The target is toxin Doc, the toxin half of a bacteriophage toxin-antitoxin pair, and the binder is a nanobody, a single antibody domain that reaches its target mostly through three loops, CDR1, CDR2 and CDR3. Everything here, poses and outcomes alike, comes from a structure prediction model, and none of it was measured at the bench.

Target sequence, toxin Doc: MIGSKKEKSITQRRYSMEKFIVKRIIEIHDDIIKEYGGTSGLLTQGTLELLVYKVNREKDVFKQAALTLHTIAAQHPFFDGNKRTAFATAENILRDAGYYLHVDDDEVVNLMQKIAEYKCIVKTIEKWIREKAKATSGPIF
Starting binder sequence: QVQLVESGGGLVQAGGSLRLSCAASGSTLSKKSIGWYRQAPGKQRELVAAITILGRTYYADSVKGRFTLSRDNAKNTVYLQMNSLKPEDTAVYYCNVASSSDYWGQGTQVTVSS

A model of the two together, with the target as the first chain:
Amino acid sequence: MIGSKKEKSITQRRYSMEKFIVKRIIEIHDDIIKEYGGTSGLLTQGTLELLVYKVNREKDVFKQAALTLHTIAAQHPFFDGNKRTAFATAENILRDAGYYLHVDDDEVVNLMQKIAEYKCIVKTIEKWIREKAKATSGPIF
Amino acid sequence: QVQLVESGGGLVQAGGSLRLSCAASGSTLSKKSIGWYRQAPGKQRELVAAITILGRTYYADSVKGRFTLSRDNAKNTVYLQMNSLKPEDTAVYYCNVASSSDYWGQGTQVTVSS
Repeated sequence: MIGSKKEKSITQRRYSMEKFIVKRIIEIHDDIIKEYGGTSGLLTQGTLELLVYKVNREKDVFKQAALTLHTIAAQHPFFDGNKRTAFATAENILRDAGYYLHVDDDEVVNLMQKIAEYKCIVKTIEKWIREKAKATSGPIF
Repeated sequence: QVQLVESGGGLVQAGGSLRLSCAASGSTLSKKSIGWYRQAPGKQRELVAAITILGRTYYADSVKGRFTLSRDNAKNTVYLQMNSLKPEDTAVYYCNVASSSDYWGQGTQVTVSS
């Protein structure tokens, strides 16, 4: 009878999640520009496609968030709002895993500037994320 | 150095409401992630609600739909509106700000009687 529904659904979900991640980053960027101003626009779609590929192969949510911060803040795939888009996208990744970032604006601005200057590697960003992430449920230690 | 003052706690009957305040001096709360936490006797401290520097809010499942976190930048204050209170909400409530995340004040006691 119809066994292809199962196979097609699995393949479509995996492929859709990869494209949905890129589309989701663009949607987050559009929201950032709407709220904070600037010029909307994607300059380098390939940067986002590579990021989605790397993140989907990474199992550690903190490394996923670190890759996101580094790639978007350093490579500037958008015309404006790259730093805010990077941070908001990483927040979404962490939120879906049950975390929020407990941070000051000043320390985030400083980190993003170092990333943009290529003075902060992914491993350092991951360590910072682990230090600042708080679980959104359960007790705190 | 940021000083935080929690207030608004008290004794209330189940089903009642309270509004907690977290006021700061020495720094601007709108530039900081702020978490409301609670600790009941004999239990570990747990997150209740948080607001991030992008203004996004998060709630523990046990309070979702009943508690609302808001920020008043003009007063440099964050509020926790607590509706439909239950005896299980009885705890000392604390606010915590990112720049002083290791600092915990005295908190404000909330007691919900049945």

Numbering runs sequentially along each chain, so it differs from standard antibody schemes.

In the starting pose, CDR2 does much of the touching. Binder Ile53 sits among the target's Phe87, Val103, Asp104, Asp105 and Val108, while Leu54 next door meets Tyr36, Phe87 and Ala88. Thr52 and Arg56 both reach the target's Glu91. In CDR1, Lys31 and Lys32 lie beside the acidic pair Asp105 and Asp104. CDR3 adds Asn96 and Ala98, which meet the target's His102. Framework residues Tyr37 and Leu47 rest near the target's Tyr100, and Gln44 and Arg45 touch the chain end around Pro139 to Phe141.

This design is the first incumbent. Each step tries one or two mutations on the incumbent of the moment.

## Step 1: Gly35 to Asn

Q: Binder Gly35, at the end of CDR1, only grazes the target's Tyr100 and His102. What happens when it becomes Asn?

A: The modelled interface deteriorates sharply, and the model no longer settles on a placement it trusts. The incumbent stays. Glycine has no side chain, so the likely problem is the added bulk in a tight spot.

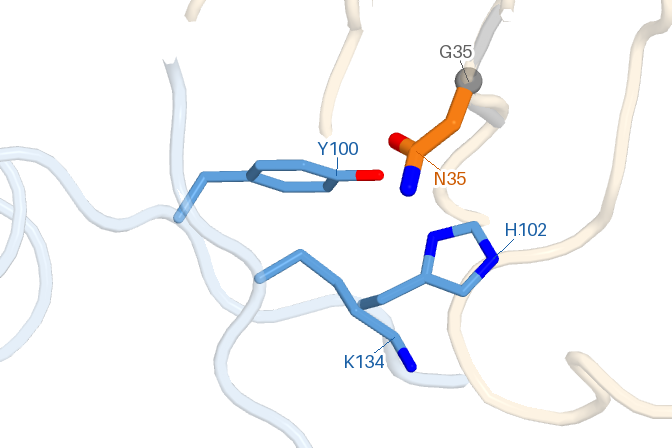
Gly35 to Asn, with the old side chain in gray, the new one in orange and the target's Tyr100, His102 and Lys134 in blue. Only one of the repeated predictions is pictured each time, with dashes for its possible hydrogen bonds; the discussion ignores those that don't recur across predictions.

## Step 2: Ile53 to Gly and Tyr58 to Arg

Q: Two CDR2 residues change together. Ile53 nestles among the target's Phe87, Val103, Asp104, Asp105 and Val108, and Tyr58 lies against Arg95, Tyr100 and Thr136. Can the binder spare both side chains?

A: Predicted binding suffers a large loss: the modelled interface deteriorates and no dependable pose emerges. The incumbent is unchanged. Glycine gives up all of isoleucine's greasy surface, and arginine brings positive charge near the target's Arg95, but the pair cannot say which mutation matters more.

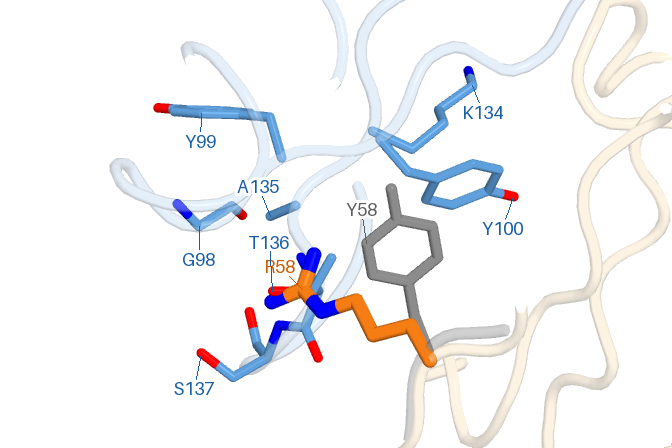
Tyr58 to Arg, shown near the target's Tyr100, Lys134, Ala135 and Thr136.

## Step 3: Ser33 to Leu and Ala98 to Leu

Q: Ser33 in CDR1 hydrogen-bonds through its side chain to the backbone of the target's Leu101 and Val103, shares a backbone-to-backbone bond with Val103, and touches His102. Ala98 in CDR3 also touches His102 and Val103, with a backbone hydrogen bond to His102. Does leucine suit both places?

A: Far from improving, the modelled interface deteriorates by a wide margin, with no pose the model stands behind. Neither mutation is kept. Leucine cannot replace serine's side-chain hydrogen bonds, which may be part of the cause, though the share owed to position 98 stays open.

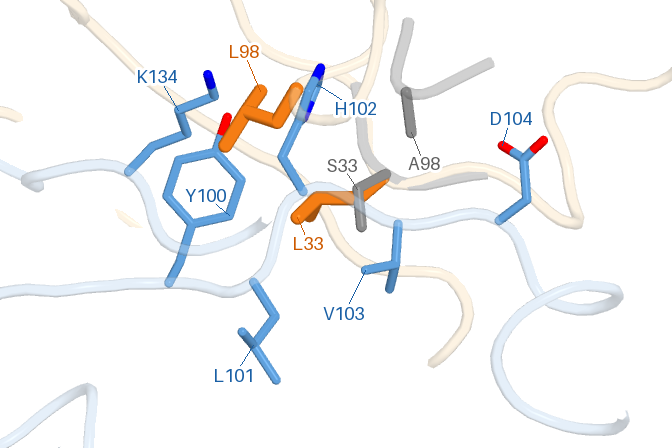
Ser33 to Leu and Ala98 to Leu, beside the target's Tyr100, Leu101, His102, Val103 and Asp104.

## Step 4: Ala98 to Arg

Q: Ala98 now changes alone, from a small neutral residue beside the target's His102 and Val103 to a long, positive one. Does the acidic character of this area reward it?

A: The modelled interface deteriorates plainly, though a pose survives. Arg98 still touches His102 and Val103 and forms a salt bridge with the target's Glu107. Binder Ser100 and Asp102 pick up hydrogen bonds to the target's Asp104 and His102 respectively. Against that, binder Lys32 loses its salt bridge with Asp104, and Arg98 sits close to the target's Lys132, also positive. That repulsion may offset the gains. Ala98 remains in the incumbent.

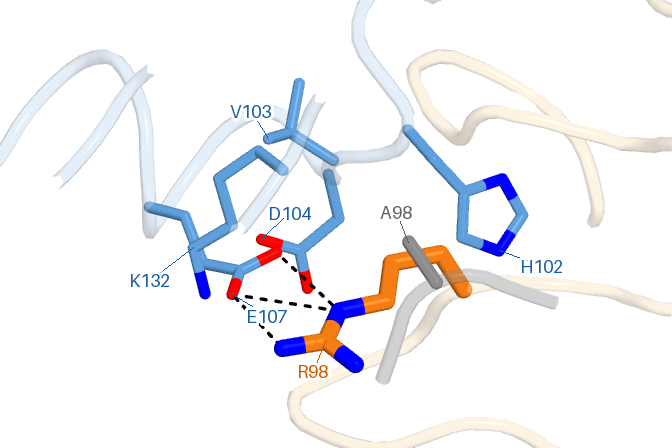
Ala98 to Arg, near the target's His102, Val103, Asp104, Glu107 and Lys132.

## Step 5: Thr52 to Leu

Q: Thr52 in CDR2 hydrogen-bonds to the target's Glu91 and rests against Glu91 and Tyr100. Could leucine, similar in size but purely greasy, serve as well?

A: It appears not: the modelled interface deteriorates severely, and the model loses confidence in any pose. Thr52 stays. Leucine's side chain cannot hydrogen-bond, so it probably leaves the charged Glu91 without a partner.

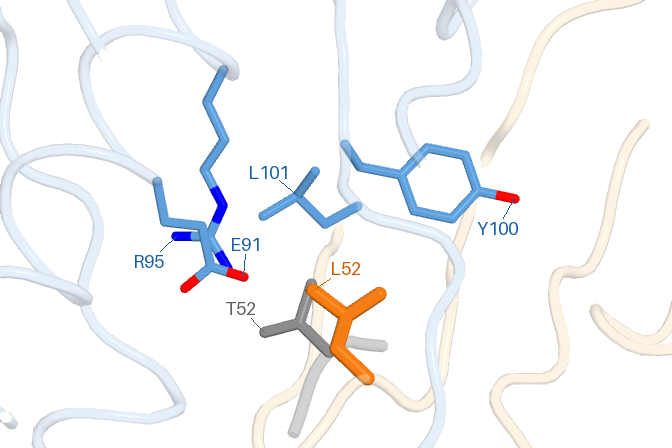
Thr52 to Leu, beside the target's Glu91, Arg95, Tyr100 and Leu101.

## Step 6: Ser99 to Asn

Q: Ser99 in CDR3 makes only slight contact with the target's Asp104. Does a longer polar side chain find more to hold?

A: It finds more, yet the modelled interface holds level. Asn99 hydrogen-bonds to the target's Asp104, Glu107 and Lys132, and binder Arg56 gains a bond to the backbone of Thr11, while Gln44 moves off Pro139. Perhaps the new polar bonds merely replace bonds to water. With no clear gain, the incumbent keeps Ser99.

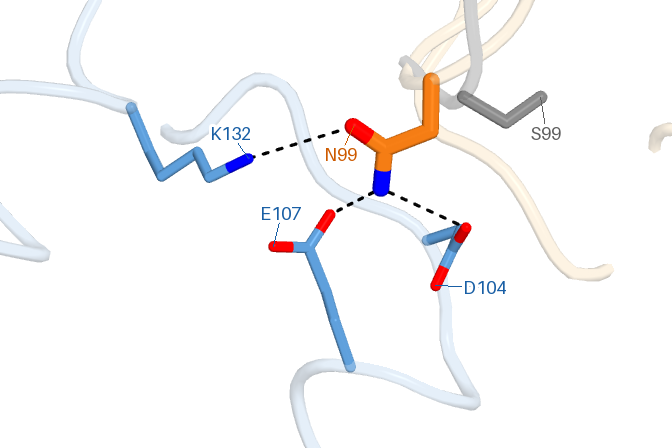
Ser99 to Asn, with the target's Asp104, Glu107 and Lys132.

## Step 7: Tyr58 to Arg

Q: This mutation appeared in step 2 alongside another. On its own, what does it do to Tyr58, which lies against the target's Arg95, Tyr100 and Thr136?

A: The modelled interface again deteriorates heavily, without a trustworthy pose. So this change alone is enough for a large predicted loss, while the effect of Ile53 to Gly remains unknown. Placing a positive charge near the target's Arg95, where an aromatic ring used to rest, is a plausible reason. Tyr58 is retained.

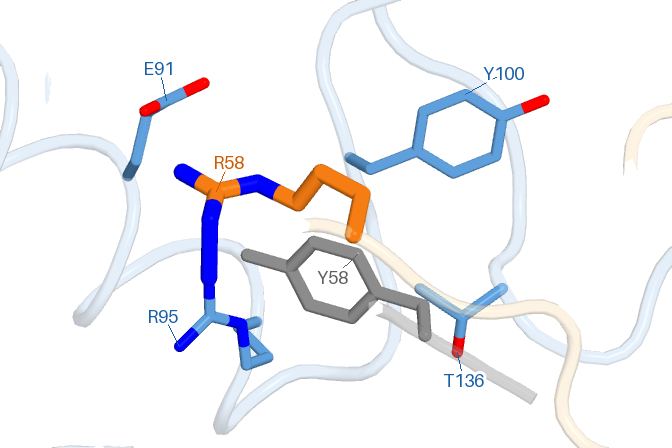
Tyr58 to Arg, shown with the target's Glu91, Arg95, Tyr100 and Thr136.

## Step 8: Lys32 to Trp

Q: Lys32 in CDR1 forms a salt bridge with the target's Asp104 and lies against it. Can a large aromatic ring take over?

A: On the model's evidence it cannot. The modelled interface deteriorates greatly and the binder has no confident placement. The incumbent keeps Lys32. Tryptophan is uncharged, so the attraction to Asp104 is gone, which probably contributes.

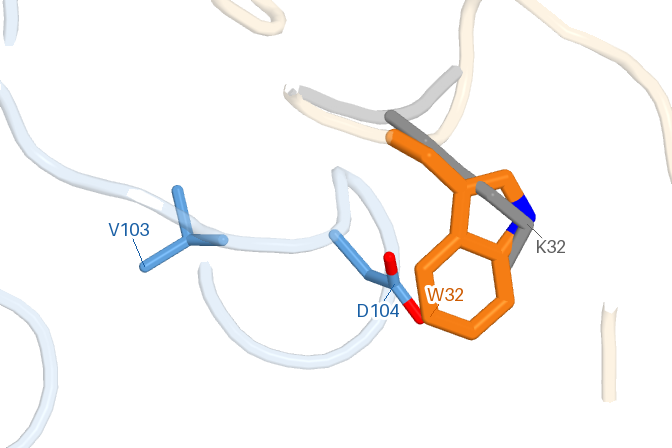
Lys32 to Trp, beside the target's Val103 and Asp104.

## Step 9: Arg56 to His

Q: Arg56 in CDR2 is busy. It makes a salt bridge with the target's Glu91, hydrogen-bonds to Asn92 and to the backbone of Ala88, and rests on Ala88. What does a shorter histidine do here?

A: The modelled interface improves, and His56 joins the incumbent. On paper the residue does less, since only a hydrogen bond to Glu91 is listed for it. The contacts do not explain the gain, which is a reminder that a longer list of contacts need not mean stronger predicted binding.

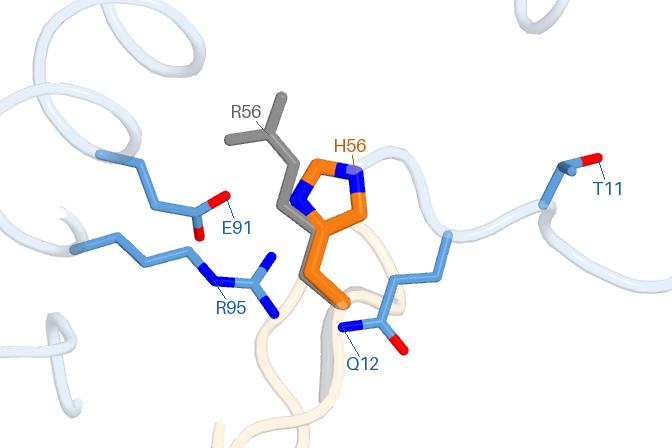
Arg56 to His, near the target's Thr11, Gln12, Glu91 and Arg95.

## Step 10: Lys31 to Arg

Q: Lys31 in CDR1 touches the target's Asp105 and shares a backbone-to-backbone hydrogen bond with it. Does arginine, equally positive, do more?

A: The modelled interface is essentially unchanged. Arg31 keeps those contacts and adds salt bridges with the target's Asp105 and Asp106. Both residues carry the positive charge that suits this acidic patch, which may be why the swap matters so little. Lys31 stays in the incumbent.

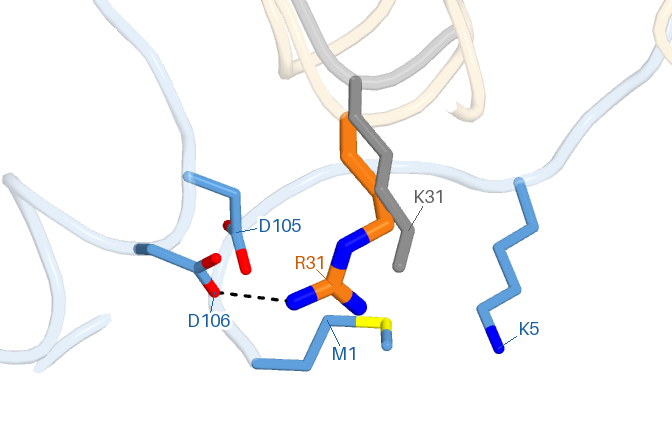
Lys31 to Arg, with the target's Met1, Lys5, Asp105 and Asp106.

## Step 11: Gly55 to Lys and Tyr59 to Phe

Q: Gly55, in CDR2, has no steady contact with the target, and Tyr59, at the loop's far end, just brushes Thr136. Is there room for gain at these quiet positions?

A: The modelled interface deteriorates, plainly but not drastically. Lys55 forms a salt bridge with the target's Glu35, while Phe59 has no steady contact. Nothing in these contacts accounts for the loss, and the two mutations cannot be separated. Neither is carried forward.

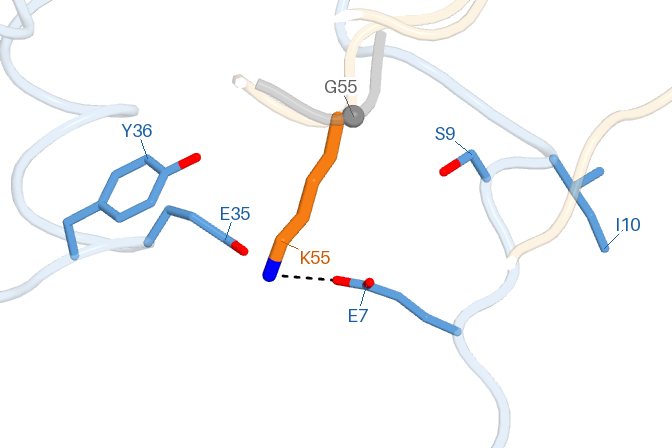
Gly55 to Lys, around the target's Glu7, Ser9, Ile10, Glu35 and Tyr36.

## Step 12: Lys32 to Pro and Ala50 to Ser

Q: Lys32 holds its salt bridge with the target's Asp104, and Ala50, at the start of CDR2, rests on Tyr100. What if the first becomes a rigid proline and the second a small polar serine?

A: A steep drop follows: the modelled interface deteriorates until no pose is credible. The incumbent stands. Proline, like the tryptophan of step 8, removes the positive charge facing Asp104, a likely factor, but the part played by Ala50 to Ser is unresolved.

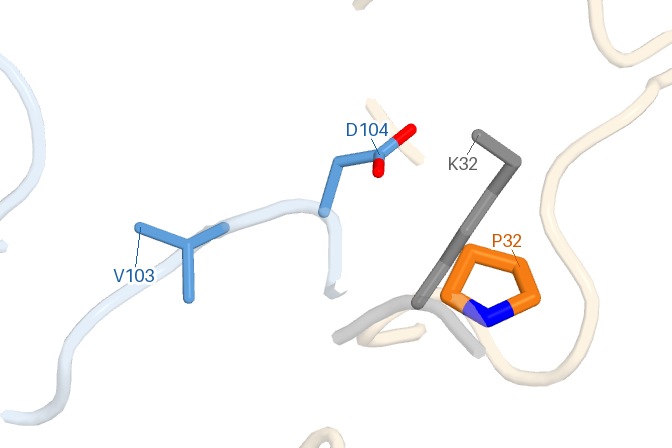
Lys32 to Pro, beside the target's Val103 and Asp104.

## Step 13: Lys32 to Arg and Ala98 to Gly

Q: Here Lys32, paired with the target's Asp104, becomes arginine, and Ala98, which touches His102 and Val103 and has a backbone hydrogen bond to His102, becomes glycine. Does the pair help?

A: The modelled interface improves, and both mutations enter the incumbent. Arg32 lies against Asp104, and Gly98 keeps its backbone bond to His102. Nearby, binder Lys31 gains a salt bridge with Asp106, Ser33 trades its bond to the backbone of Leu101 for one to His102, and Ile51 reaches Ser9. Keeping a positive charge at 32 and a small residue at 98 fits the earlier steps, but credit cannot be divided between the two.

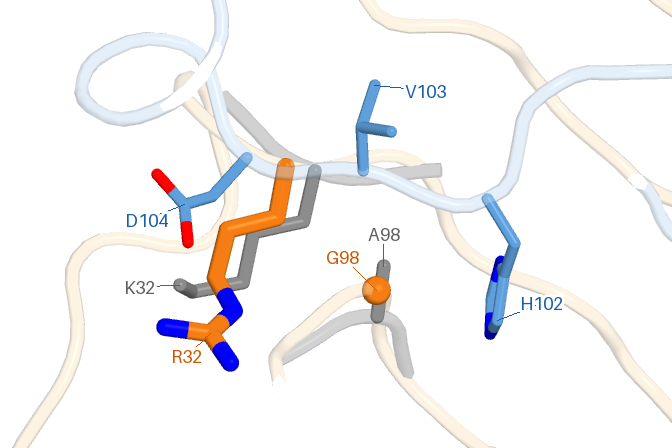
Lys32 to Arg and Ala98 to Gly, near the target's His102, Val103 and Asp104.

## Step 14: Lys31 to Glu and Gly98 to Ser

Q: In the new incumbent, Lys31 rests on the target's Met1, makes a salt bridge with Asp106 and shares a backbone bond with Asp105. Gly98 has its backbone bond to His102. What follows from reversing the charge at 31 and adding a small side chain at 98?

A: The modelled interface deteriorates very markedly, and no reliable pose remains. Both mutations are dropped. Negative glutamate facing the target's Asp105 and Asp106 should be repelled, which is the likelier culprit, though serine at 98 is not cleared.

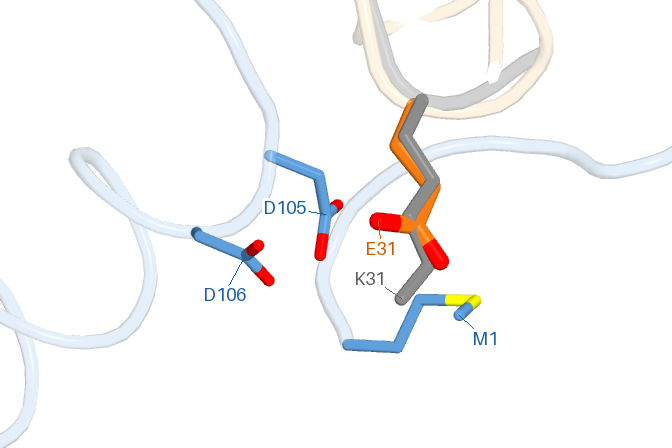
Lys31 to Glu, with the target's Met1, Asp105 and Asp106.

## Step 15: Leu54 to Lys and Ser99 to Gly

Q: Leu54 in CDR2 lies among the target's Ile2, Tyr36, Phe87 and Ala88, with a backbone hydrogen bond to Tyr36. Ser99 makes only faint contact with the target. Can the first take a charge while the second loses its side chain?

A: The predicted cost is large. The modelled interface deteriorates, leaving no convincing pose, so the incumbent is untouched. A charged lysine is a poor match for a mostly greasy pocket, which probably matters here, but the pairing leaves some doubt.

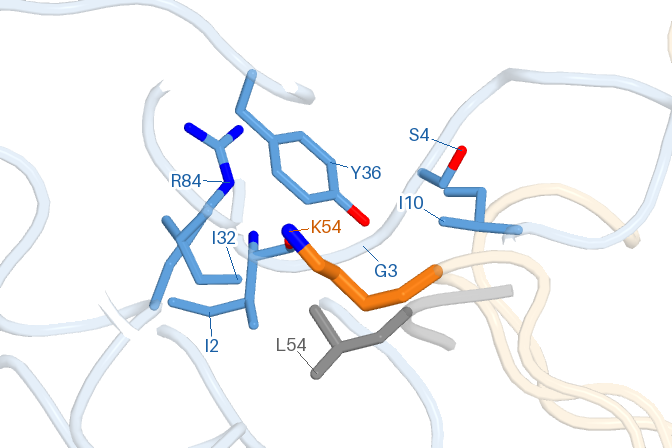
Leu54 to Lys, among the target's Ile2, Gly3, Ser4, Ile10 and Tyr36.

## Step 16: Thr52 to Trp and Gly98 to Pro

Q: Thr52 still hydrogen-bonds to the target's Glu91 and rests on Tyr100, and Gly98 still bonds to His102 through its backbone. Do a bulky ring at 52 and a stiff proline at 98 fit?

A: Nothing suggests so: the modelled interface deteriorates dramatically, and confidence in the pose vanishes. The incumbent keeps Thr52 and Gly98. Tryptophan is far larger than threonine and may crowd the site, but proline could be equally responsible.

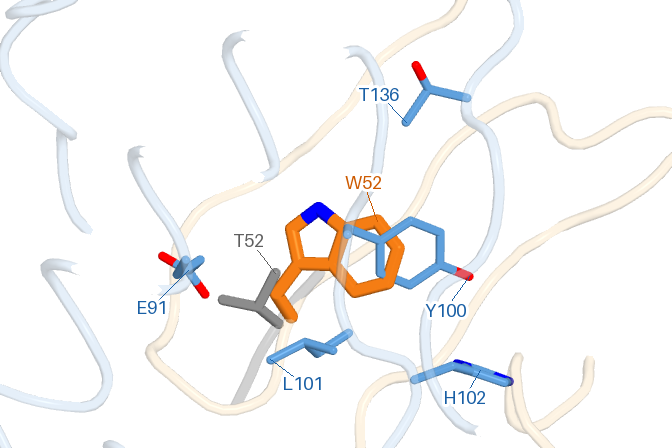
Thr52 to Trp, near the target's Glu91, Tyr100, Leu101, His102 and Thr136.

## Step 17: His56 to Arg

Q: This mutation restores the starting residue at position 56. His56 now rests on the target's Ile10 and Gln12 and hydrogen-bonds to Glu91. With Arg32 and Gly98 in place, does arginine still have a claim?

A: The modelled interface deteriorates plainly, so His56 stays. Arg56 regains its salt bridge with Glu91 and its hydrogen bonds to Asn92 and the backbone of Ala88, and binder Thr57 bonds to Gln12. But Ile51 and Thr57 lose touch with Ser9, and Gly55 loses its backbone bond to Ile10. Arginine also sits near the target's Arg95, and that like charge may count against it.

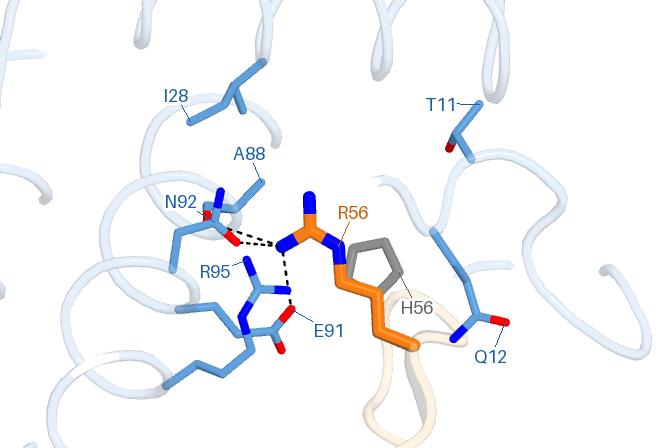
His56 to Arg, around the target's Gln12, Ala88, Glu91, Asn92 and Arg95.

## Step 18: Leu54 to Phe and Tyr58 to Phe

Q: Leu54 fills its pocket of Ile2, Tyr36, Phe87 and Ala88 on the target, and Tyr58 lies against Thr136. Will phenylalanine, greasy and aromatic, do at both positions?

A: The modelled interface deteriorates profoundly, and the model offers no firm pose. Both mutations are left out. Phenylalanine is bulkier than leucine and lacks tyrosine's hydroxyl, so either change could hurt, and this step cannot tell them apart.

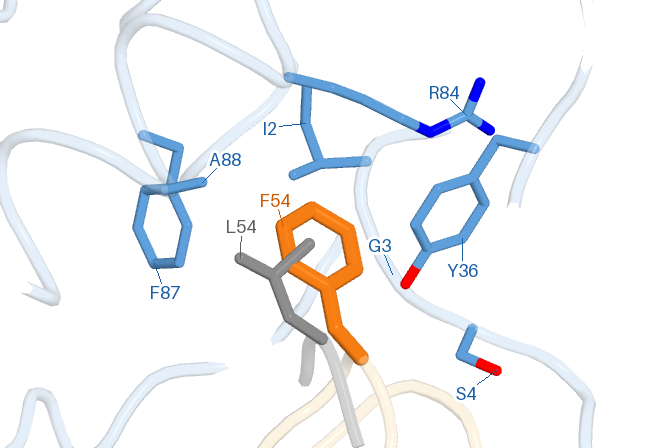
Leu54 to Phe, with the target's Ile2, Tyr36, Phe87 and Ala88.

## The design at the end

The best design overall is the incumbent from step 13. It differs from the start by Lys32 to Arg, Arg56 to His and Ala98 to Gly, and its modelled interface improves on the starting one, with a confident predicted pose.

Final binder sequence: QVQLVESGGGLVQAGGSLRLSCAASGSTLSKRSIGWYRQAPGKQRELVAAITILGHTYYADSVKGRFTLSRDNAKNTVYLQMNSLKPEDTAVYYCNVGSSSDYWGQGTQVTVSS

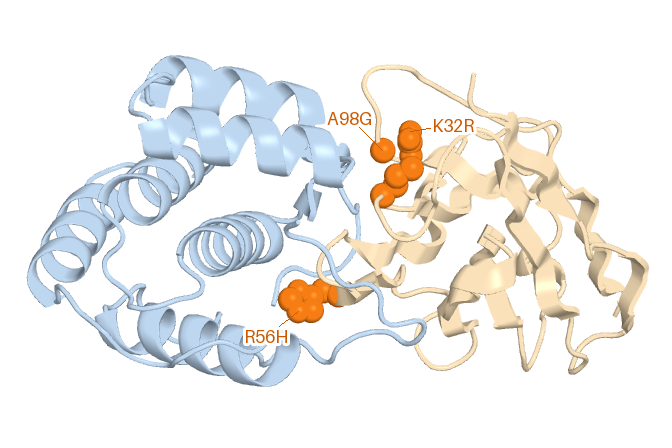
The whole final complex, with the target in pale blue, the binder in pale orange and the side chains that differ from the start as orange spheres.

## What this target wants from a binder

The predictions favor a positive CDR1 facing the target's acidic stretch, Asp104 to Asp106. Lysine and arginine are level at binder position 31. At 32 a positive residue is favored, and tryptophan alone is costly. Glutamate at 31 and proline at 32 appear only in losing pairs, so their individual costs are less certain. Gly35 should stay small, and Ser33 looks worth keeping for its hydrogen bonds.

In CDR2, threonine at 52 is favored for its bond to Glu91, and leucine alone is enough to lose the pose. Leu54 fills a greasy pocket where lysine and phenylalanine both accompany losses, though never alone. Ile53 makes broad greasy contact, but its importance is inferred, not isolated. Tyr58 should not become arginine. Histidine is favored over arginine at 56, in both directions tested.

In CDR3, position 98 seems to want a very small residue. Arginine alone is worse there, while glycine belongs to an improving pair. Position 99 tolerates asparagine without rewarding it.

The things to avoid are negative charge near the aspartates, extra positive charge near Arg95 or Lys132, and bulk in tight places. New contacts alone are a poor guide, since several steps add them without any predicted gain.